Mutating a minibinder against an ASCH domain protein

The target is an ASCH domain protein from Bacillota.

Target sequence: MEDLKSWLEQAGEPVEETCFVPGEAPQFPYIVFLDTVERVGGDTKNMAKQHSVAVERYSDGPEDNLQLEALFDKQAIKYTKDRQWLSNEECFLTIYNFEIFEREVL

Starting binder sequence: GRIRVTGIEGVPEEMRPIAYQIAELMVQLARDPGNWAIRRELQDLLAELRQAMRNLGLTKPVRFTVEIDQ

Modelled complex:
Amino acid sequence: MEDLKSWLEQAGEPVEETCFVPGEAPQFPYIVFLDTVERVGGDTKNMAKQHSVAVERYSDGPEDNLQLEALFDKQAIKYTKDRQWLSNEECFLTIYNFEIFEREVL
Amino acid sequence: GRIRVTGIEGVPEEMRPIAYQIAELMVQLARDPGNWAIRRELQDLLAELRQAMRNLGLTKPVRFTVEIDQ
Repeated sequence: MEDLKSWLEQAGEPVEETCFVPGEAPQFPYIVFLDTVERVGGDTKNMAKQHSVAVERYSDGPEDNLQLEALFDKQAIKYTKDRQWLSNEECFLTIYNFEIFEREVL
Repeated sequence: GRIRVTGIEGVPEEMRPIAYQIAELMVQLARDPGNWAIRRELQDLLAELRQAMRNLGLTKPVRFTVEIDQ
């Protein structure tokens, strides 16, 4: 998986890392993701990067994007799923959290 | 370790303090992903970031990745 944005866009909804440009913020539903990276391993020769990813889907209604969840399932990703209502935004926020490991070459 | 924000150079200097606050919460969330209090605070800051972008008339996305230093 070379790029988280491109991968998540396969769910068929607009995707952006961190924050959409305000004048170009899409209508619901849309997806924002947060990527936190930590190097893991005992030495520099065998380092892996751990990505802690939070995928946030904003939507008018409570229905899930099954294409998005299929992306996770196809990669056998174990994720948590939580939903809340955002009163200020007047939308549902569905949040998926998971970890991906990326082996550093060389 | 310290945190590093990749992409911070694309964030206007006026917005960098809030970007670092967001980055700190992202680290906390990565270590406690079920914590809705952290998540709520993070969403509030992201909304503030969005409003600041609107006030400055930004036309480019503000994107950054948080790295936890070795």

Nothing here has been measured: every structure and every effect on binding is a computed prediction.

1. With A47I/P61R, the predicted binding outlook is strongly negative. In the starting design, which is the running best, binder P61 rests against target V21, and A47 in helix 2 grazes target E89. The candidate has no reliable bound position. Arginine may disrupt a loop that proline holds in shape, although either mutation could be responsible.

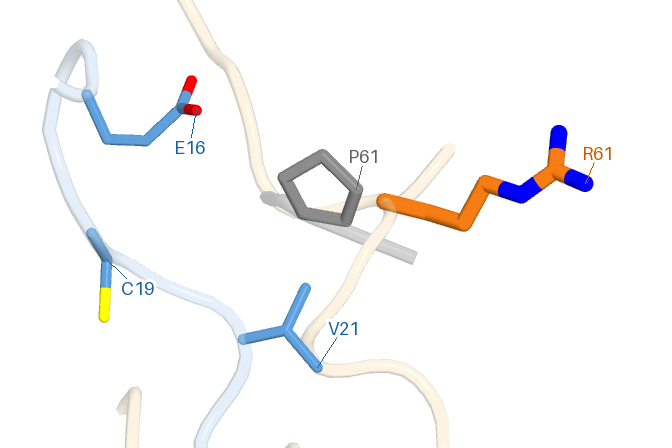
P61R, overlaid on the earlier pose, with the old side chain in gray, the new one in orange and target E16, C19 and V21 in blue. Throughout, dashed lines are the polar contacts of just the one model drawn; the text counts only contacts that most of the models share.

2. In brief, the prediction for L42A/R63V is much worse. Binder L42, in helix 2, meets target L34, while loop residue R63 forms a salt bridge with target E16. New contacts cannot be assigned with confidence, but alanine probably leaves a hydrophobic gap, and valine has no charge to offer the glutamate.

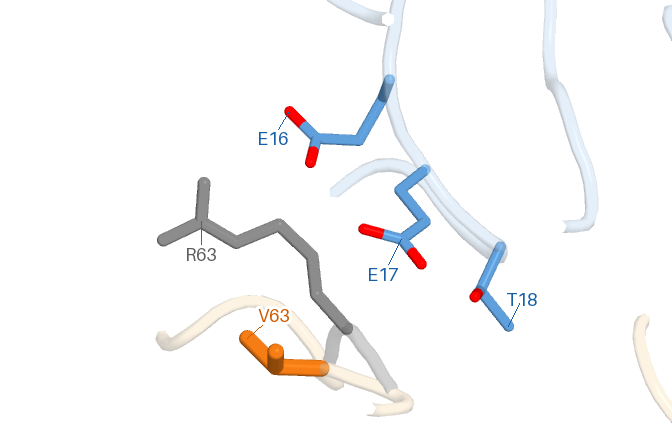
R63V, overlaid on the earlier pose, with target E16, E17 and T18.

3. After M26N/Q70K, the binder is expected to hold the target more loosely than the running best does. Binder M26 in helix 1 lies against target L34, whereas the terminal Q70 only brushes target R39. The candidate's placement is uncertain. Putting a short, polar asparagine beside a leucine seems the likelier cost.

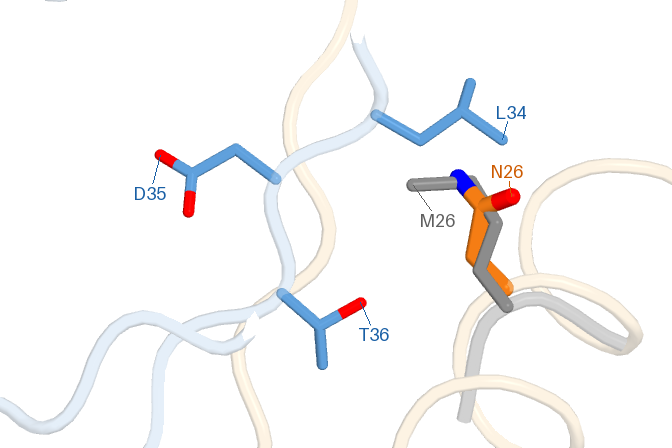
M26N with target L34, D35 and T36.

4. For binding to the target, F64N/Q70N is predicted to be detrimental. Binder F64, in the loop before strand 2, packs against target T18 and also makes a backbone hydrogen bond to it; Q70 has little contact to lose. No dependable complex emerges. Asparagine could in principle keep the backbone bond, so the loss of nonpolar surface is a plausible cause.

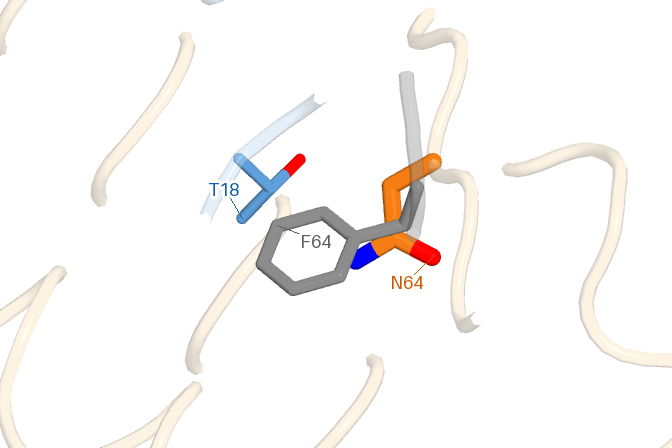
F64N beside target T18.

5. The computed outlook for M26T/W36Y is negative. Binder W36, in helix 2, has no consistent partner in the running best, which directs suspicion toward the contact between M26 and target L34. Threonine is shorter than methionine and branches close to the backbone, so it may not reach the leucine, though the modelled complex is too uncertain to show this.

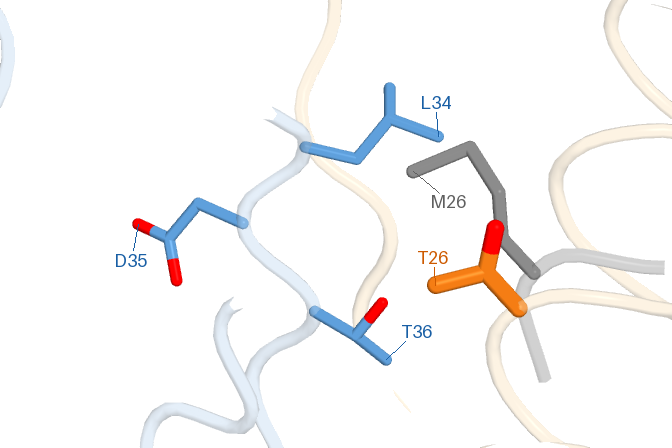
M26T with target L34, D35 and T36.

6. In a word, the prediction for R50M/V62T is neutral. Binder position 50, in helix 2, trades a salt bridge with target E89 for packing against target C19 and P22, while loop position 62 still only skims target E17, T18 and C19. Elsewhere, binder W36 meets target L93 and binder R39 reaches target E56 and Y58, but binder L42, Q43 and M53 lose their packing. Gains and losses appear to cancel, and neither mutation is kept.

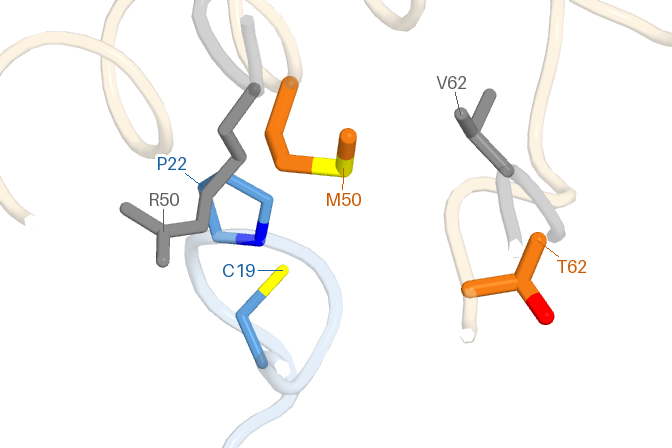
R50M/V62T with target C19 and P22, the old binder overlaid on the new pose.

7. R63N/F64H gives a looser predicted hold than the running best. These neighboring loop residues originally engage target E16 and T18, and their replacements cannot be placed reliably. Asparagine removes the charge needed for the salt bridge, and histidine makes the ring at position 64 more polar. Either change could weaken this stretch of the interface.

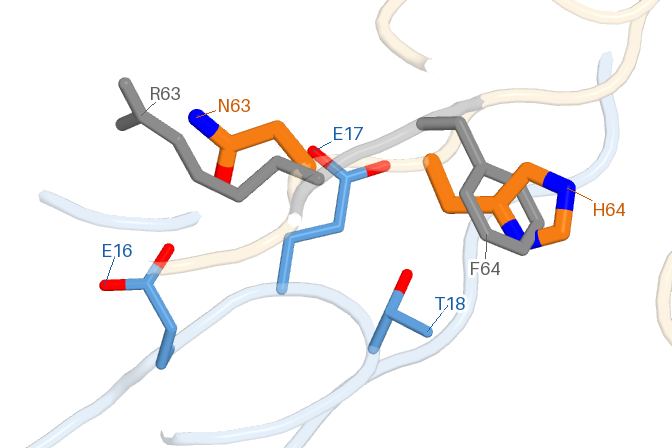
R63N/F64H with target E16, E17 and T18.

8. F64Y/V66A is computed to be highly detrimental to binding. Binder V66, in strand 2, pairs its backbone with target D35 and V37 and sets its side chain against target T36. Alanine covers less surface and favors strands less than valine, while tyrosine adds a hydroxyl to the ring beside target T18. Both may contribute, but the candidate yields no trustworthy contacts to inspect.

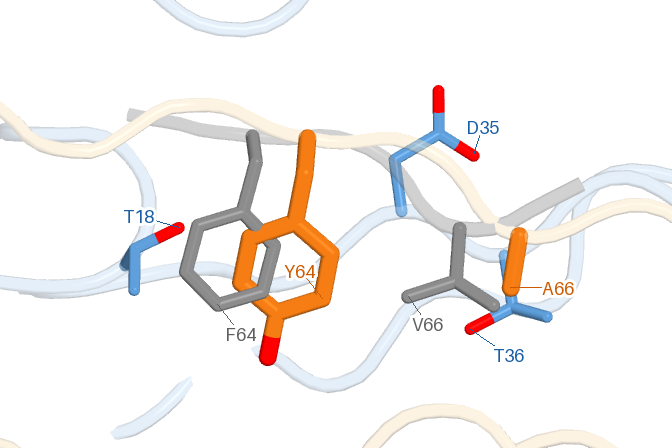
F64Y/V66A with target T18, D35 and T36.

9. For V62F/V66I, the predicted outlook is negative, and the binding arrangement is left unresolved. Both mutations enlarge a binder valine, one lightly touching target E17, T18 and C19, the other seated on target T36. Isoleucine suits a strand well, so crowding is a more natural guess than a loss of strand character.

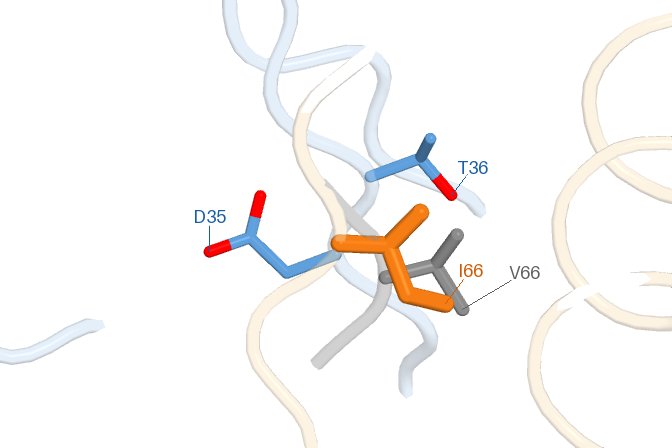
V66I with target D35 and T36.

10. The computed verdict on K60Q/P61V is far worse. Both binder loop residues originally face target V21, K60 glancingly and P61 more closely, and the candidate finds no convincing position on the target. Proline has now given way to both a charged and a hydrophobic residue with large losses. Its rigid ring may matter, though neither candidate changes it alone.

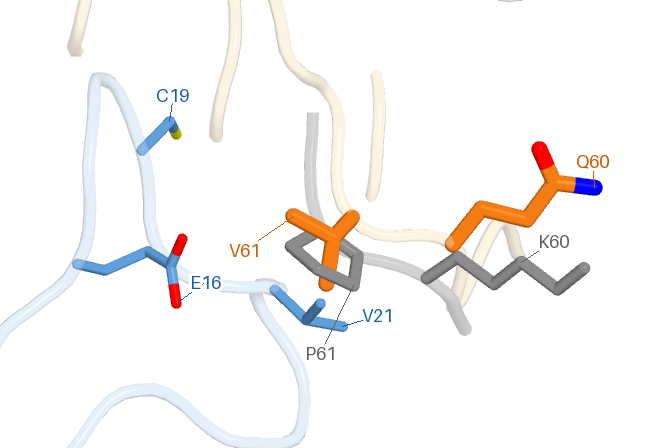
K60Q/P61V, overlaid on the earlier pose, with target E16, C19 and V21.

11. After M26L/W36R, the modelled binder grips less firmly than the running best. Its new contacts are uncertain, and of the two original residues only M26 has a steady partner, target L34. Leucine preserves hydrophobic character, so if position 26 is the cause, the site may depend on methionine's reach and flexibility.

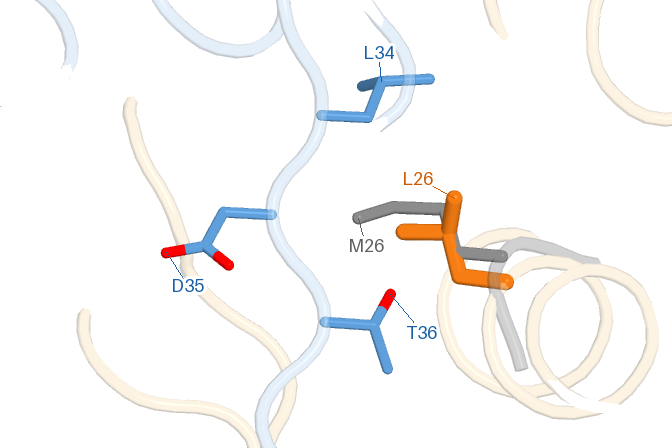
M26L with target L34, D35 and T36.

12. For predicted binding, A47P/R63L is severely detrimental. Binder A47 scarcely meets target E89, but proline lacks a backbone amide hydrogen and could distort helix 2. Leucine, like valine and asparagine before it, cannot replace the salt bridge from R63 to target E16. Without a credible complex, both explanations remain inferences.

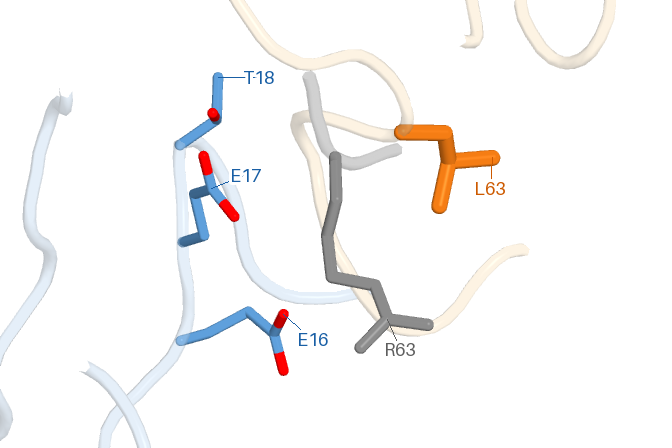
R63L, overlaid on the earlier pose, with target E16, E17 and T18.

13. The modelled outlook for F64K/E67G is very poor, with no well-defined way of docking. Lysine puts a charge where binder F64 lies against target T18. Binder E67 makes only slight contact with target V37, but a flexible glycine there could loosen strand 2 between V66 and I68, which both pair with the target's backbone.

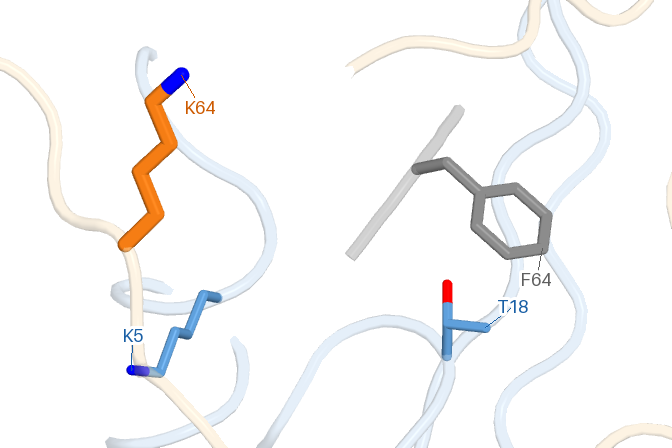
F64K, overlaid on the earlier pose, with target K5 and T18.

14. Summed up in a word, the prediction for V62I/I68M is worse. Binder V62 is a marginal contact, whereas I68 packs against target T36 and E38 and shares backbone hydrogen bonding with target V37. Methionine lacks the branching that suits isoleucine to a strand and may support this pairing less well, although its actual placement is in doubt.

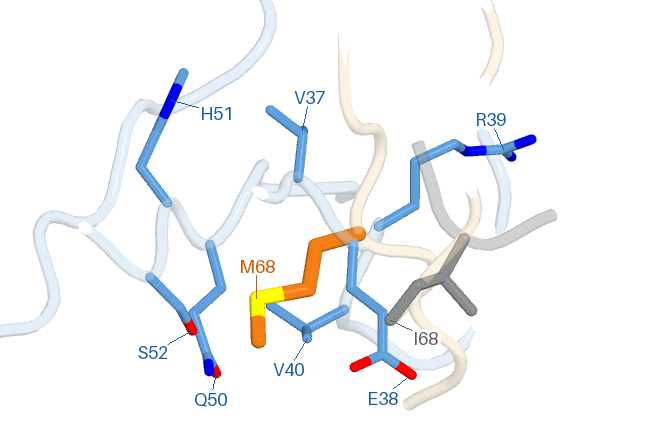
I68M, overlaid on the earlier pose, with target residues including V37, E38, R39 and V40.

15. With L42E/F64H, the binder is predicted to hold on far more loosely than the running best. Glutamate brings a charge to the hydrophobic contact with target L34, and histidine again replaces the ring beside target T18. The new arrangement is unreliable, but the cost of burying a carboxylate could explain why this loss exceeds that of R63N/F64H.

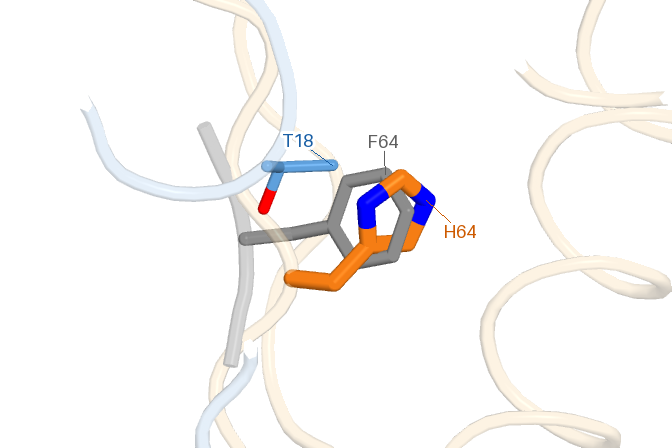
F64H, overlaid on the earlier pose, beside target T18.

16. For binding, Q43H/A47L is computed to be about neutral. In helix 2, binder position 43 gives up packing against target L93 for a faint contact with target Y58. Position 47 loses its slight touch on target E89, and the salt bridge from binder R50 to E89 also disappears. These contacts therefore seem dispensable. The starting design remains the running best.

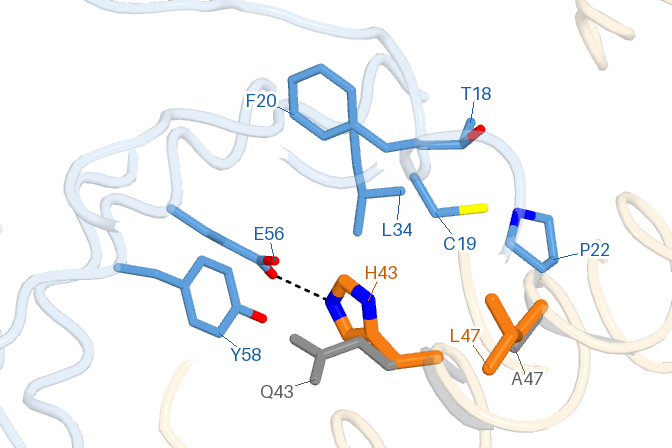
Q43H/A47L with target residues including L34, E56 and Y58, the old binder overlaid on the new pose.

17. With L46I/F64L, the predicted binding outlook is strongly positive. Binder L46 in helix 2 only grazes target T18 and E56, whereas I46 packs against target C19. L64 keeps both the packing and the backbone hydrogen bond with target T18, so an aromatic ring appears unnecessary. Binder R39 gains a salt bridge with target E56, and binder R50 leaves target E89 to hydrogen-bond with the backbone of target F20 and V21. Binder Q43 and R54 lose their packing against target L93 and P22, respectively. The reshaped hydrophobic pair may let helix 2 sit more snugly, but the credit cannot be divided. Both mutations enter the running best.

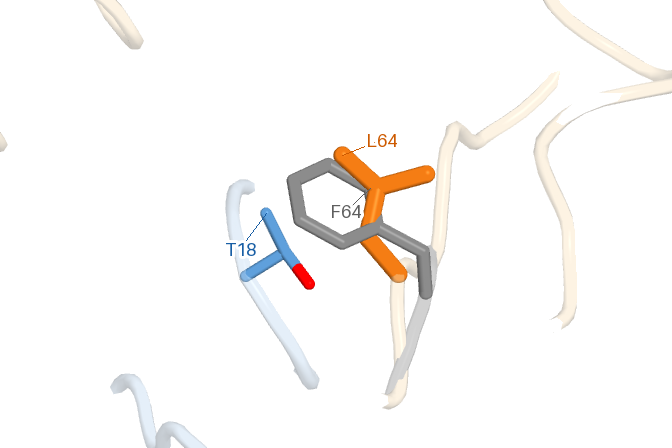
F64L beside target T18.

18. Put briefly, the prediction for W36R/T65K is much better. In the current running best, binder W36 lies against target Q84, L93 and I95; arginine instead forms a salt bridge with target D82. In strand 2, binder T65 hydrogen-bonds to target E17 and packs against target D35, whereas lysine makes a salt bridge with E17. Binder M26 and Q70 gain hydrogen bonds to target T36 and R39, respectively, binder R54 shifts from target G23 back to P22, and binder V66 loses its backbone bond to target D35. Matching two acidic residues with positive charges plausibly explains the gain. W36R also appears in the weaker candidate 11, with another partner and background, so its own contribution is unknown. Both mutations are carried forward.

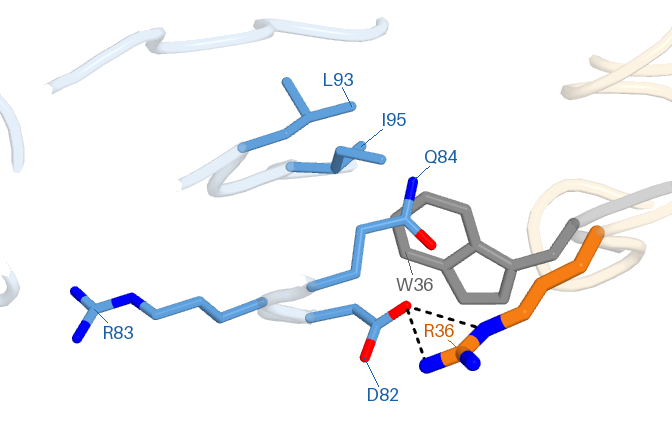
W36R with target D82, R83, Q84, L93 and I95.

The best design overall carries W36R/L46I/F64L/K65 in place of the starting W36, L46, F64 and T65. It has a confidently modelled interface and is predicted to bind far better than the starting design.

Final binder sequence: GRIRVTGIEGVPEEMRPIAYQIAELMVQLARDPGNRAIRRELQDLIAELRQAMRNLGLTKPVRLKVEIDQ

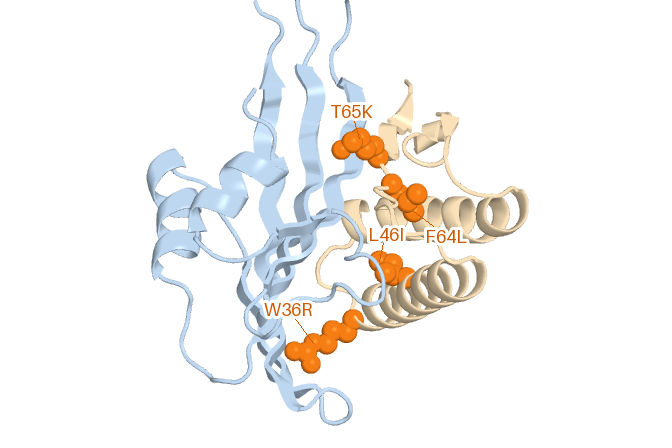
The final complex, with the target in pale blue, the binder in pale orange and the side chains that differ from the start as orange spheres.

Against this target, the predictions favor a binder that combines strand pairing, closely fitted hydrophobic packing and well-placed positive charges. Binder V66 and I68 pair with the backbone of target V37, and their branched side chains seem well suited to that role. The packing comes chiefly from binder M26 and L42 against target L34, I46 against target C19, P61 against target V21, and L64 against target T18. Shape appears to count alongside hydrophobicity, with methionine favored at 26, proline at 61, and isoleucine at 46 together with leucine at 64. Around these contacts, binder R31, R36, R39, R63 and K65 form salt bridges with target E38, D82, E56, E16 and E17, respectively, so long, basic side chains suit these positions.

The predictions disfavor polar or charged residues at binder positions 26, 42 and 64, alanine at 42, an uncharged residue at 63, resizing V66, proline within helix 2 and glycine within strand 2. Positions 43 and 50 look more tolerant, at least in the starting design. Because every candidate changes two residues, these preferences are inferred from pairs, and they are best supported where different candidates agree, as at positions 26, 61, 63 and 64.